Researcher: The target is the double-stranded RNA-binding domain of Dehalococcoides mccartyi ribonuclease 3: DYKSRLQELIQAQLQLTPRYRITNFSGPEHNRLFIAEVYAEDRVFAEGSGRSKKEAETNAAKVALQQFEN

The starting nanobody is: QVQLQESGGGLVQAGGSLRLSCAASGITISLAIAAWYRQTPGKQRERIAIITTDGMTQYVDSVKGRFTISRDDAKNTMYLQMNSLIPEDTAVYYCNLRGSLRGKLENFWGRGTQVTVSS

Co-folded model of the target and the binder:
């Protein structure tokens, strides 16, 4: 679970709790693109995209994890 | 030291084609949301095509069916194939990457390349 893993890493390394927000969506109802940001305070760690809000948020967490696991 | 280098712009007659390239260094293009924007004098810069990390694409109506965004992950380069060009496509075209660097989401822009479509 990428969101849970990211929360553990960000809390351990930065003592922050990541939050998610949808920053854009576009396209027709049956083929909609969502873009999500994962952030804490005024720092945005990553963004992700998907065909649902949940998928976009999960993908944002996945991208952020790559930055912190390295 | 992220650098984006556009190429492929120039003068072309209406009905013609151009292929723009954006070579990226200092950031992995497949881990970023990539886009092409264009700007004409006196107007706001407009995003005309987007390709996500998982390869989903979207286009504004004015270019849909004529332009195709793509990327070559091995060359760390994205492209815009522009077919059936019309004078209204005349603009400076910019590549844009939105990606994480050192744990922070950043916007990166190229310098732009002029495309001029003559009738």
């Amino acid at each position: 679970d990428y969101k849970s893993r990211l929360q553990e890493l960000i809390q351990a390394q930065l003592q922050l709790t990541p939050r998610y927000r949808i920053t854009n969506f576009s396209g027709p109802e049956h083929n909609r693109l969502f873009i999500a940001e994962v952030y804490a305070e005024d720092r945005v760690f990553a963004e992700g995209s998907g065909r649902s809000k949940k998928e976009a948020e999960t993908n944002a967490a996945k991208v952020a994890l790559q930055q912190f696991e390295n | 030291q992220v650098q984006l280098q556009e190429s492929g712009g120039g003068l072309v007659q209406a009905g013609g084609s151009l292929r723009l390239s954006c070579a990226a260094s200092g950031i992995t293009i497949s881990l970023a949301i990539a886009a092409w924007y264009r700007q004409t004098p006196g107007k706001q810069r407009e995003r005309i095509a987007i390709i996500t990390t998982d390869g989903m694409t979207q286009y504004v109506d004015s270019v849909k069916g004529r332009f195709t965004i793509s990327r070559d992950d091995a060359k760390n380069t994205m492209y815009l194939q522009m077919n059936s060009l019309i004078p209204e496509d005349t603009a400076v075209y910019y590549c844009n990457l939105r990606g994480s660097l050192r744990g922070k989401l950043e916007n990166f822009w190229g310098r732009g390349t002029q495309v001029t479509v003559s009738s």

Where does it sit, numbering each chain sequentially?

Modeller: Mainly on the target's strands, from Leu33 to Ser49, with CDR3 reaching the helix at target Gln67. All structures and binding outcomes here are predicted, not measured.

Researcher: In the binder's CDR3, Arg98 forms salt bridges with target Glu37 and Glu47, while Leu101 grazes Gln67. What do Arg98→Thr and Leu101→Met do to the complex?

Modeller: They weaken it greatly in the prediction, leaving no reliable pose. Threonine is probably too short to reach those glutamates, though the swaps can't be judged separately.

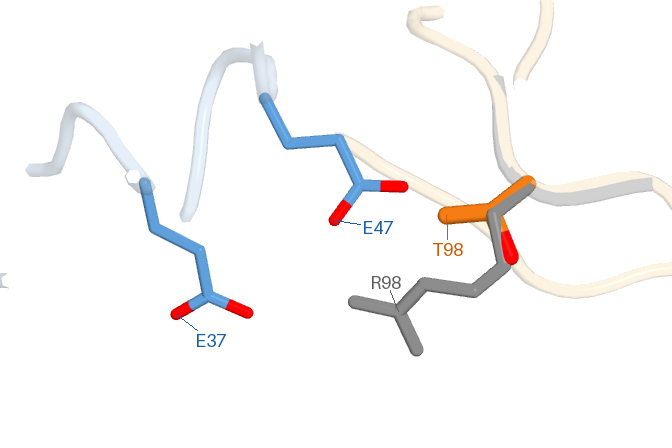
Arg98→Thr near target Glu37 and Glu47, with the old side chain gray, the new orange and the target blue. The close-ups each come from a single predicted structure, whose polar contacts are dashed; the text counts only contacts that most of the models share.

Researcher: CDR2's Met56 rests on target Asn31, Leu33 and Arg51. CDR3's Ser100 hydrogen-bonds to the target's Phe45 backbone and touches Ala46 and Gln67. Would Met56→Ser with Ser100→Ile hurt binding?

Modeller: Yes, predicted binding falls sharply, with no dependable placement. Serine may give up useful packing, or isoleucine may be too bulky.

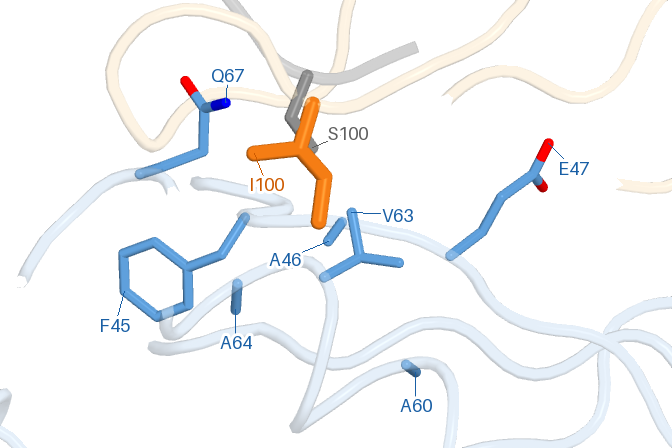
Ser100→Ile near target Phe45, Ala46 and Gln67.

Researcher: Binder Gly103 hydrogen-bonds through its backbone to target Arg43 and Gln67. Rank Gly103→Tyr plus Ser100→Val against the incumbent, our best design so far.

Modeller: The mutant is predicted to bind more strongly and becomes the incumbent. Val100 lies against target Val44, Phe45 and Ala46. Tyr103 covers target Arg43 and Phe45 and pairs backbone to backbone with Val44. Burying this largely nonpolar patch seems to outweigh the lost hydrogen bonds, including binder Arg102's.

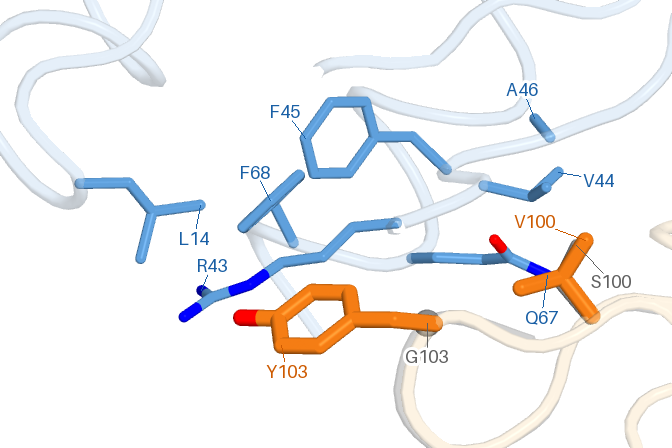
Gly103→Tyr and Ser100→Val near target Arg43, Val44, Phe45 and Ala46.

Researcher: True or false: replacing those two residues around target Phe45, with Val100→Asn and Tyr103→Ile, weakens binding.

Modeller: True, predicted binding is far weaker, and no convincing pose emerges. A polar amide and the loss of a ring may both suit that patch poorly.

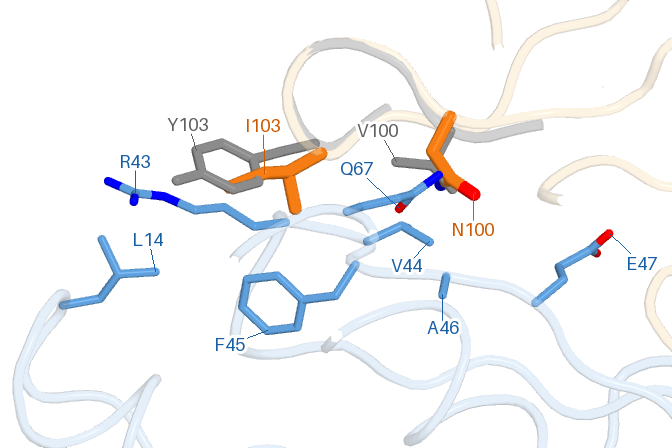
Tyr103→Ile and Val100→Asn near target Arg43, Val44 and Phe45.

Researcher: CDR1's Leu31 leans on the target helix at Val63, Gln66 and Gln67, and Val100 on the strand. What do Leu31→Ile and Val100→Ile do?

Modeller: They greatly weaken the modelled complex, whose arrangement becomes uncertain. Both swaps are conservative, so shape may matter. Isoleucine at 100 has now featured in two poor mutants, though never alone.

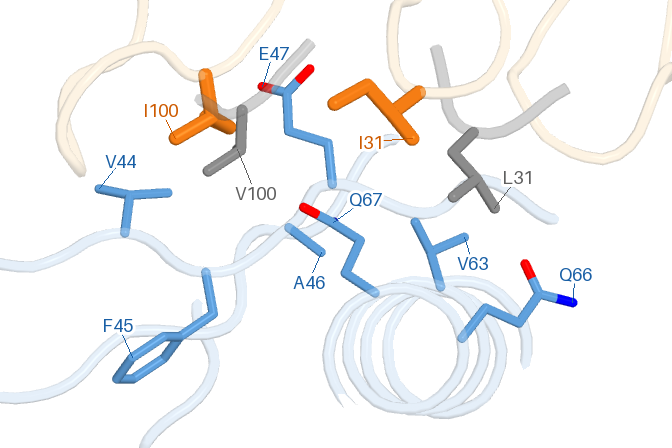
Val100→Ile and Leu31→Ile near target Phe45, Val63, Gln66 and Gln67.

Researcher: CDR2's Thr52 touches target Leu33 and hydrogen-bonds to Ser49, while Tyr103 covers Arg43 and Phe45. Would Thr52→Val with Tyr103→Met hurt?

Modeller: Yes, severely, by prediction, and no trustworthy pose remains. Valine keeps threonine's shape without its hydroxyl, and methionine lacks a flat ring. Either loss could be responsible.

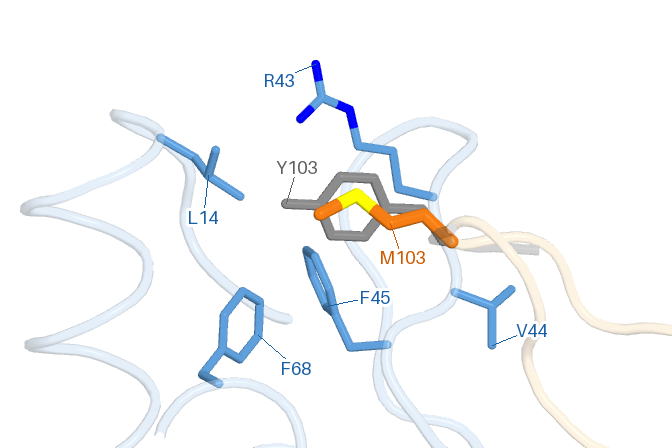
Tyr103→Met near target Arg43, Val44 and Phe45.

Researcher: CDR2's Asp54 hydrogen-bonds to target Ser49 but sits near the like-charged Glu55. Binder Arg98 keeps its salt bridge to Glu47. Rank Asp54→Glu plus Arg98→His against the incumbent.

Modeller: The mutant appears stronger in the prediction, so both swaps stay. Glu54 hydrogen-bonds to target Ser49's side chain and backbone and touches Gly48 and Asn59. Its extra length plausibly improves the fit and eases repulsion from Glu55. His98 hydrogen-bonds to target Glu47, so a salt bridge there seems dispensable.

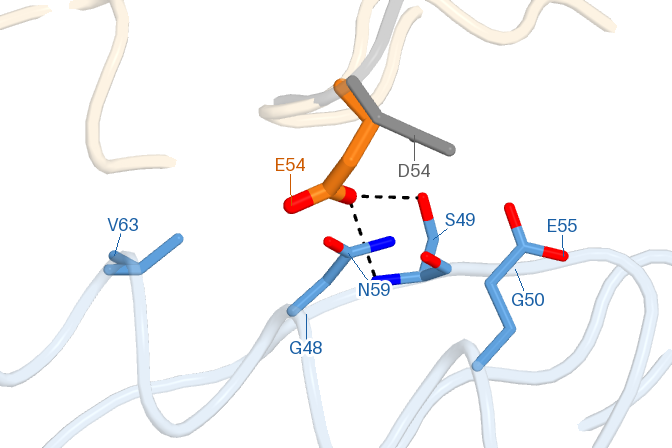
Asp54→Glu near target Gly48, Ser49, Glu55 and Asn59.

Researcher: Binder Leu31 still meets the target helix, while CDR2's Ile50 makes no consistent contact. True or false: Leu31→Tyr with Ile50→Tyr weakens binding.

Modeller: False, predicted binding strengthens, making this the incumbent. Tyr31 keeps the helix contacts and adds a hydrogen bond to target Asn70. Tyr50 reaches target Phe25, Ser26 and Leu33, hydrogen-bonding to the Ser26 backbone. Binder Ile33 and framework Arg47 also engage Phe25. The larger rings probably extend the interface at both ends.

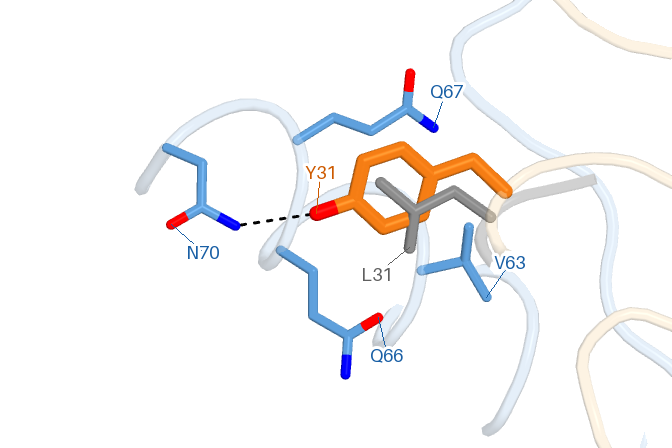
Leu31→Tyr near target Val63, Gln66, Gln67 and Asn70.

Researcher: Binder Glu54 holds target Ser49, and CDR2's Tyr59 just brushes Glu29. What do Glu54→Leu and Tyr59→Phe do?

Modeller: They weaken predicted binding drastically, with no credible pose. Leucine cannot make glutamate's side-chain hydrogen bonds, which I suspect matters more than the peripheral hydroxyl.

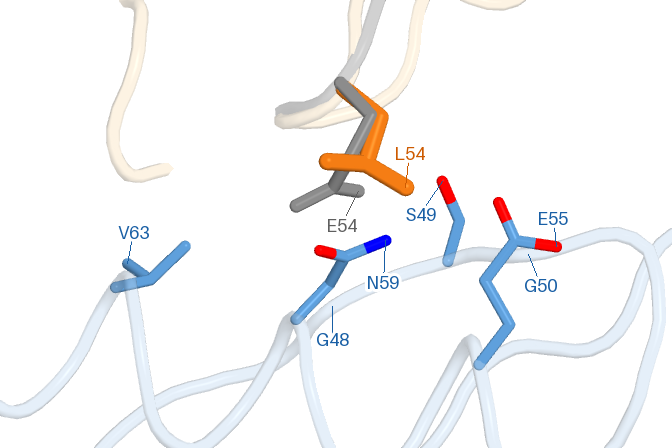
Glu54→Leu near target Gly48, Ser49 and Asn59.

Researcher: Binder Thr52 also bonds to target Ser49, while His98 touches Phe25 and bonds to Glu47. Would Thr52→Asp with His98→Lys hurt?

Modeller: Yes, predicted binding drops steeply, and the placement is unreliable. Aspartate adds a negative charge near binder Glu54, which may be costly. Lysine could complement target Glu47, but that isn't enough here.

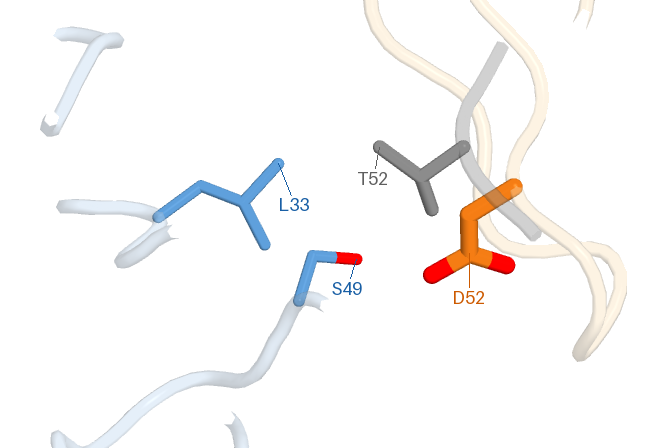
Thr52→Asp near target Leu33 and Ser49.

Researcher: Glu54→Asp and Tyr103→Gly restore the original binder residues facing target Ser49 and Phe45. How does that mutant rank?

Modeller: The incumbent is predicted to bind far more strongly, and the mutant finds no clear pose. The design may now depend on glutamate's reach, tyrosine's ring or both.

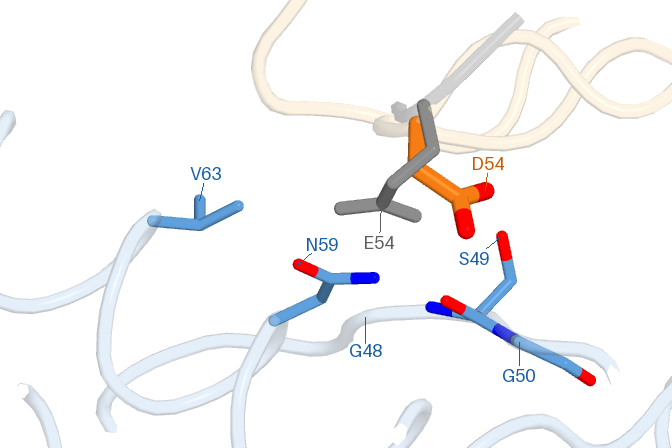
Glu54→Asp near target Gly48, Ser49 and Asn59.

Researcher: Binder Met56 now lies over target Leu33, Ser49 and Gly50, and Tyr103 over Arg43 and Phe45. True or false: Met56→Asp with Tyr103→Leu weakens binding.

Modeller: True, by a large predicted margin. Asp56 gains a salt bridge to target Arg51 but leaves Ser49 and Gly50. Leu103 moves to target Gln67 and Phe68, losing the Val44 backbone pairing. Binder Ile33 and Arg47 release Phe25. One new charge pair apparently cannot repay all that.

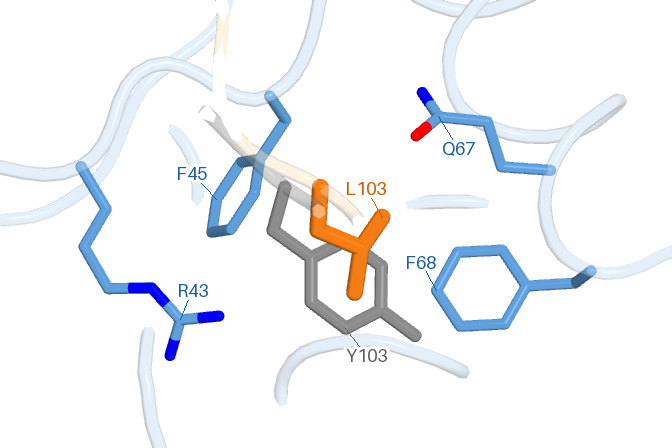
Tyr103→Leu near target Arg43, Phe45, Gln67 and Phe68.

Researcher: Binder Tyr50 engages target Phe25, Ser26 and Leu33, while Tyr59 skims Glu29. What do Tyr50→Ile and Tyr59→Phe do?

Modeller: They weaken the predicted complex, though more moderately. Ile50 only grazes target Leu33, Phe59 has no lasting contact, and binder Ile33 and Arg47 again lose Phe25. Those Phe25 contacts first appeared alongside Tyr50, suggesting that its ring supports them.

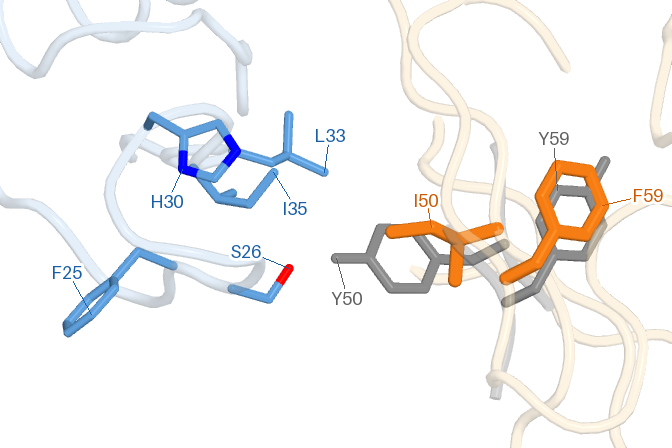
Tyr50→Ile and Tyr59→Phe near target Phe25, Ser26, His30 and Leu33.

Researcher: Binder Val100 touches target Val44 and Phe45, next to Tyr103's contacts with Arg43 and Phe45. Would Val100→Tyr with Tyr103→Asp hurt?

Modeller: Yes, predicted binding is much weaker, without a well-defined pose. Tyrosine may crowd position 100, while aspartate puts a charge beside a nonpolar ring.

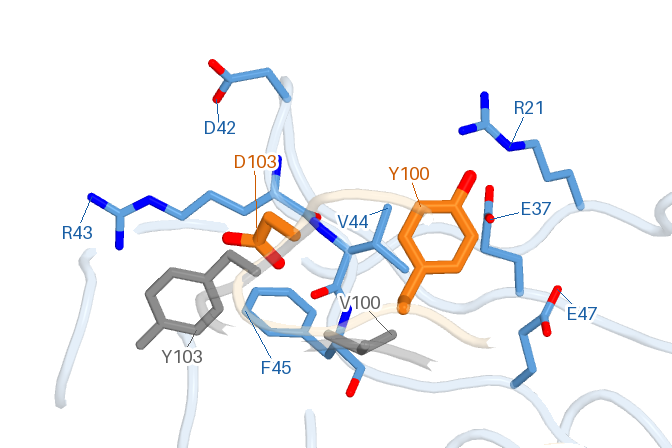
Val100→Tyr and Tyr103→Asp near target Arg43, Val44 and Phe45.

Researcher: CDR3's Leu105 contacts target Val44 and Glu47, and Met56 spans Leu33, Ser49 and Gly50. Rank Met56→Leu plus Leu105→Pro.

Modeller: The incumbent is far stronger in the prediction. The mutant shifts position: Leu56 touches only target Arg51, Pro105 only Val44, and binder Ile33 and Arg47 leave Phe25. A new salt bridge from Glu54 to target Lys62 doesn't compensate. Branched leucine may fit worse than flexible methionine, or proline may distort CDR3.

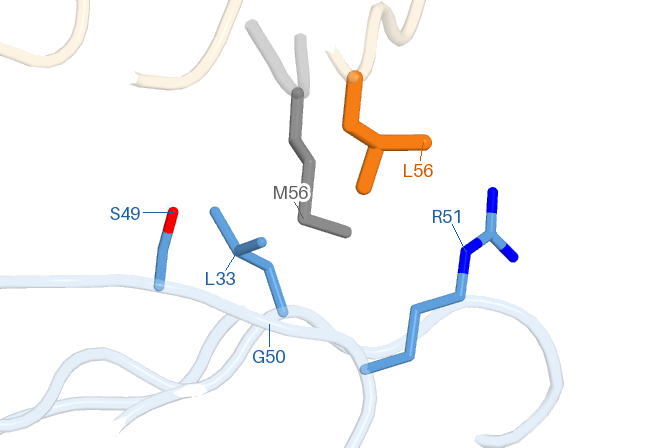
Met56→Leu near target Leu33, Ser49, Gly50 and Arg51.

Researcher: Binder Tyr31 contacts target Val63, Gln66, Gln67 and Asn70, while Val100 sits on Val44 and Phe45. True or false: Tyr31→Met with Val100→Met weakens binding.

Modeller: True, the predicted loss is large. Met31 loses target Val63 and the Asn70 hydrogen bond, and Met100 trades Val44 for Gln67 and Phe68. Binder Ile33 and Arg47 lose distant Phe25 too, so the longer side chain at 100 may disturb how the whole binder sits.

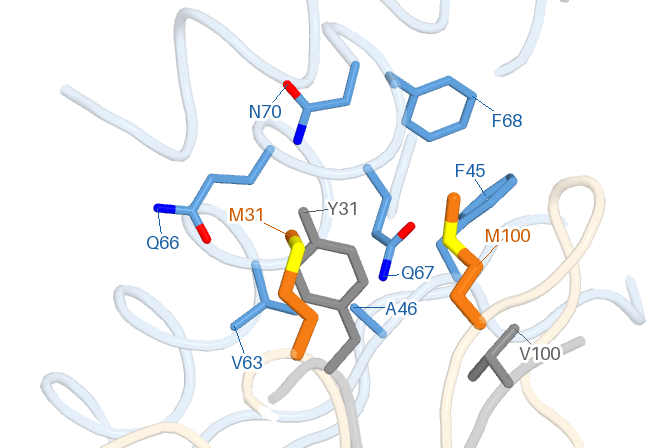
Tyr31→Met and Val100→Met near target Phe45, Val63, Gln67 and Asn70.

Researcher: Which design comes out best?

Modeller: The one carrying Leu31→Tyr, Ile50→Tyr, Asp54→Glu, Arg98→His, Ser100→Val and Gly103→Tyr. It has a confidently modelled interface and is predicted to bind far better than the start: QVQLQESGGGLVQAGGSLRLSCAASGITISYAIAAWYRQTPGKQRERIAYITTEGMTQYVDSVKGRFTISRDDAKNTMYLQMNSLIPEDTAVYYCNLHGVLRYKLENFWGRGTQVTVSS

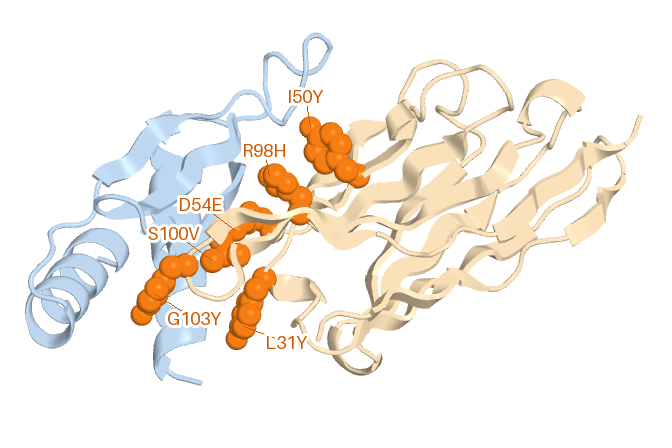
The final complex, with the target pale blue, the binder pale orange and the changed side chains as orange spheres.

Researcher: What does this target want from a binder?

Modeller: The swaps came in pairs, so individual credit is tentative. The predictions favor compact valine at binder position 100 and tyrosine at 103 around target Phe45, with backbone pairing to Val44 and Leu105 alongside. They favor tyrosines at 31 and 50, offering both packing and hydrogen bonds toward the target's helix and its Phe25 loop. Target Ser49 suits hydrogen-bonding partners, Thr52 and Glu54, with flexible Met56 nearby, and target Glu47 is well served by His98.

The predictions argue against larger or polar replacements for Val100, losing the ring at 103, removing the polar groups at 52 and 54, and trading snug packing for a salt bridge.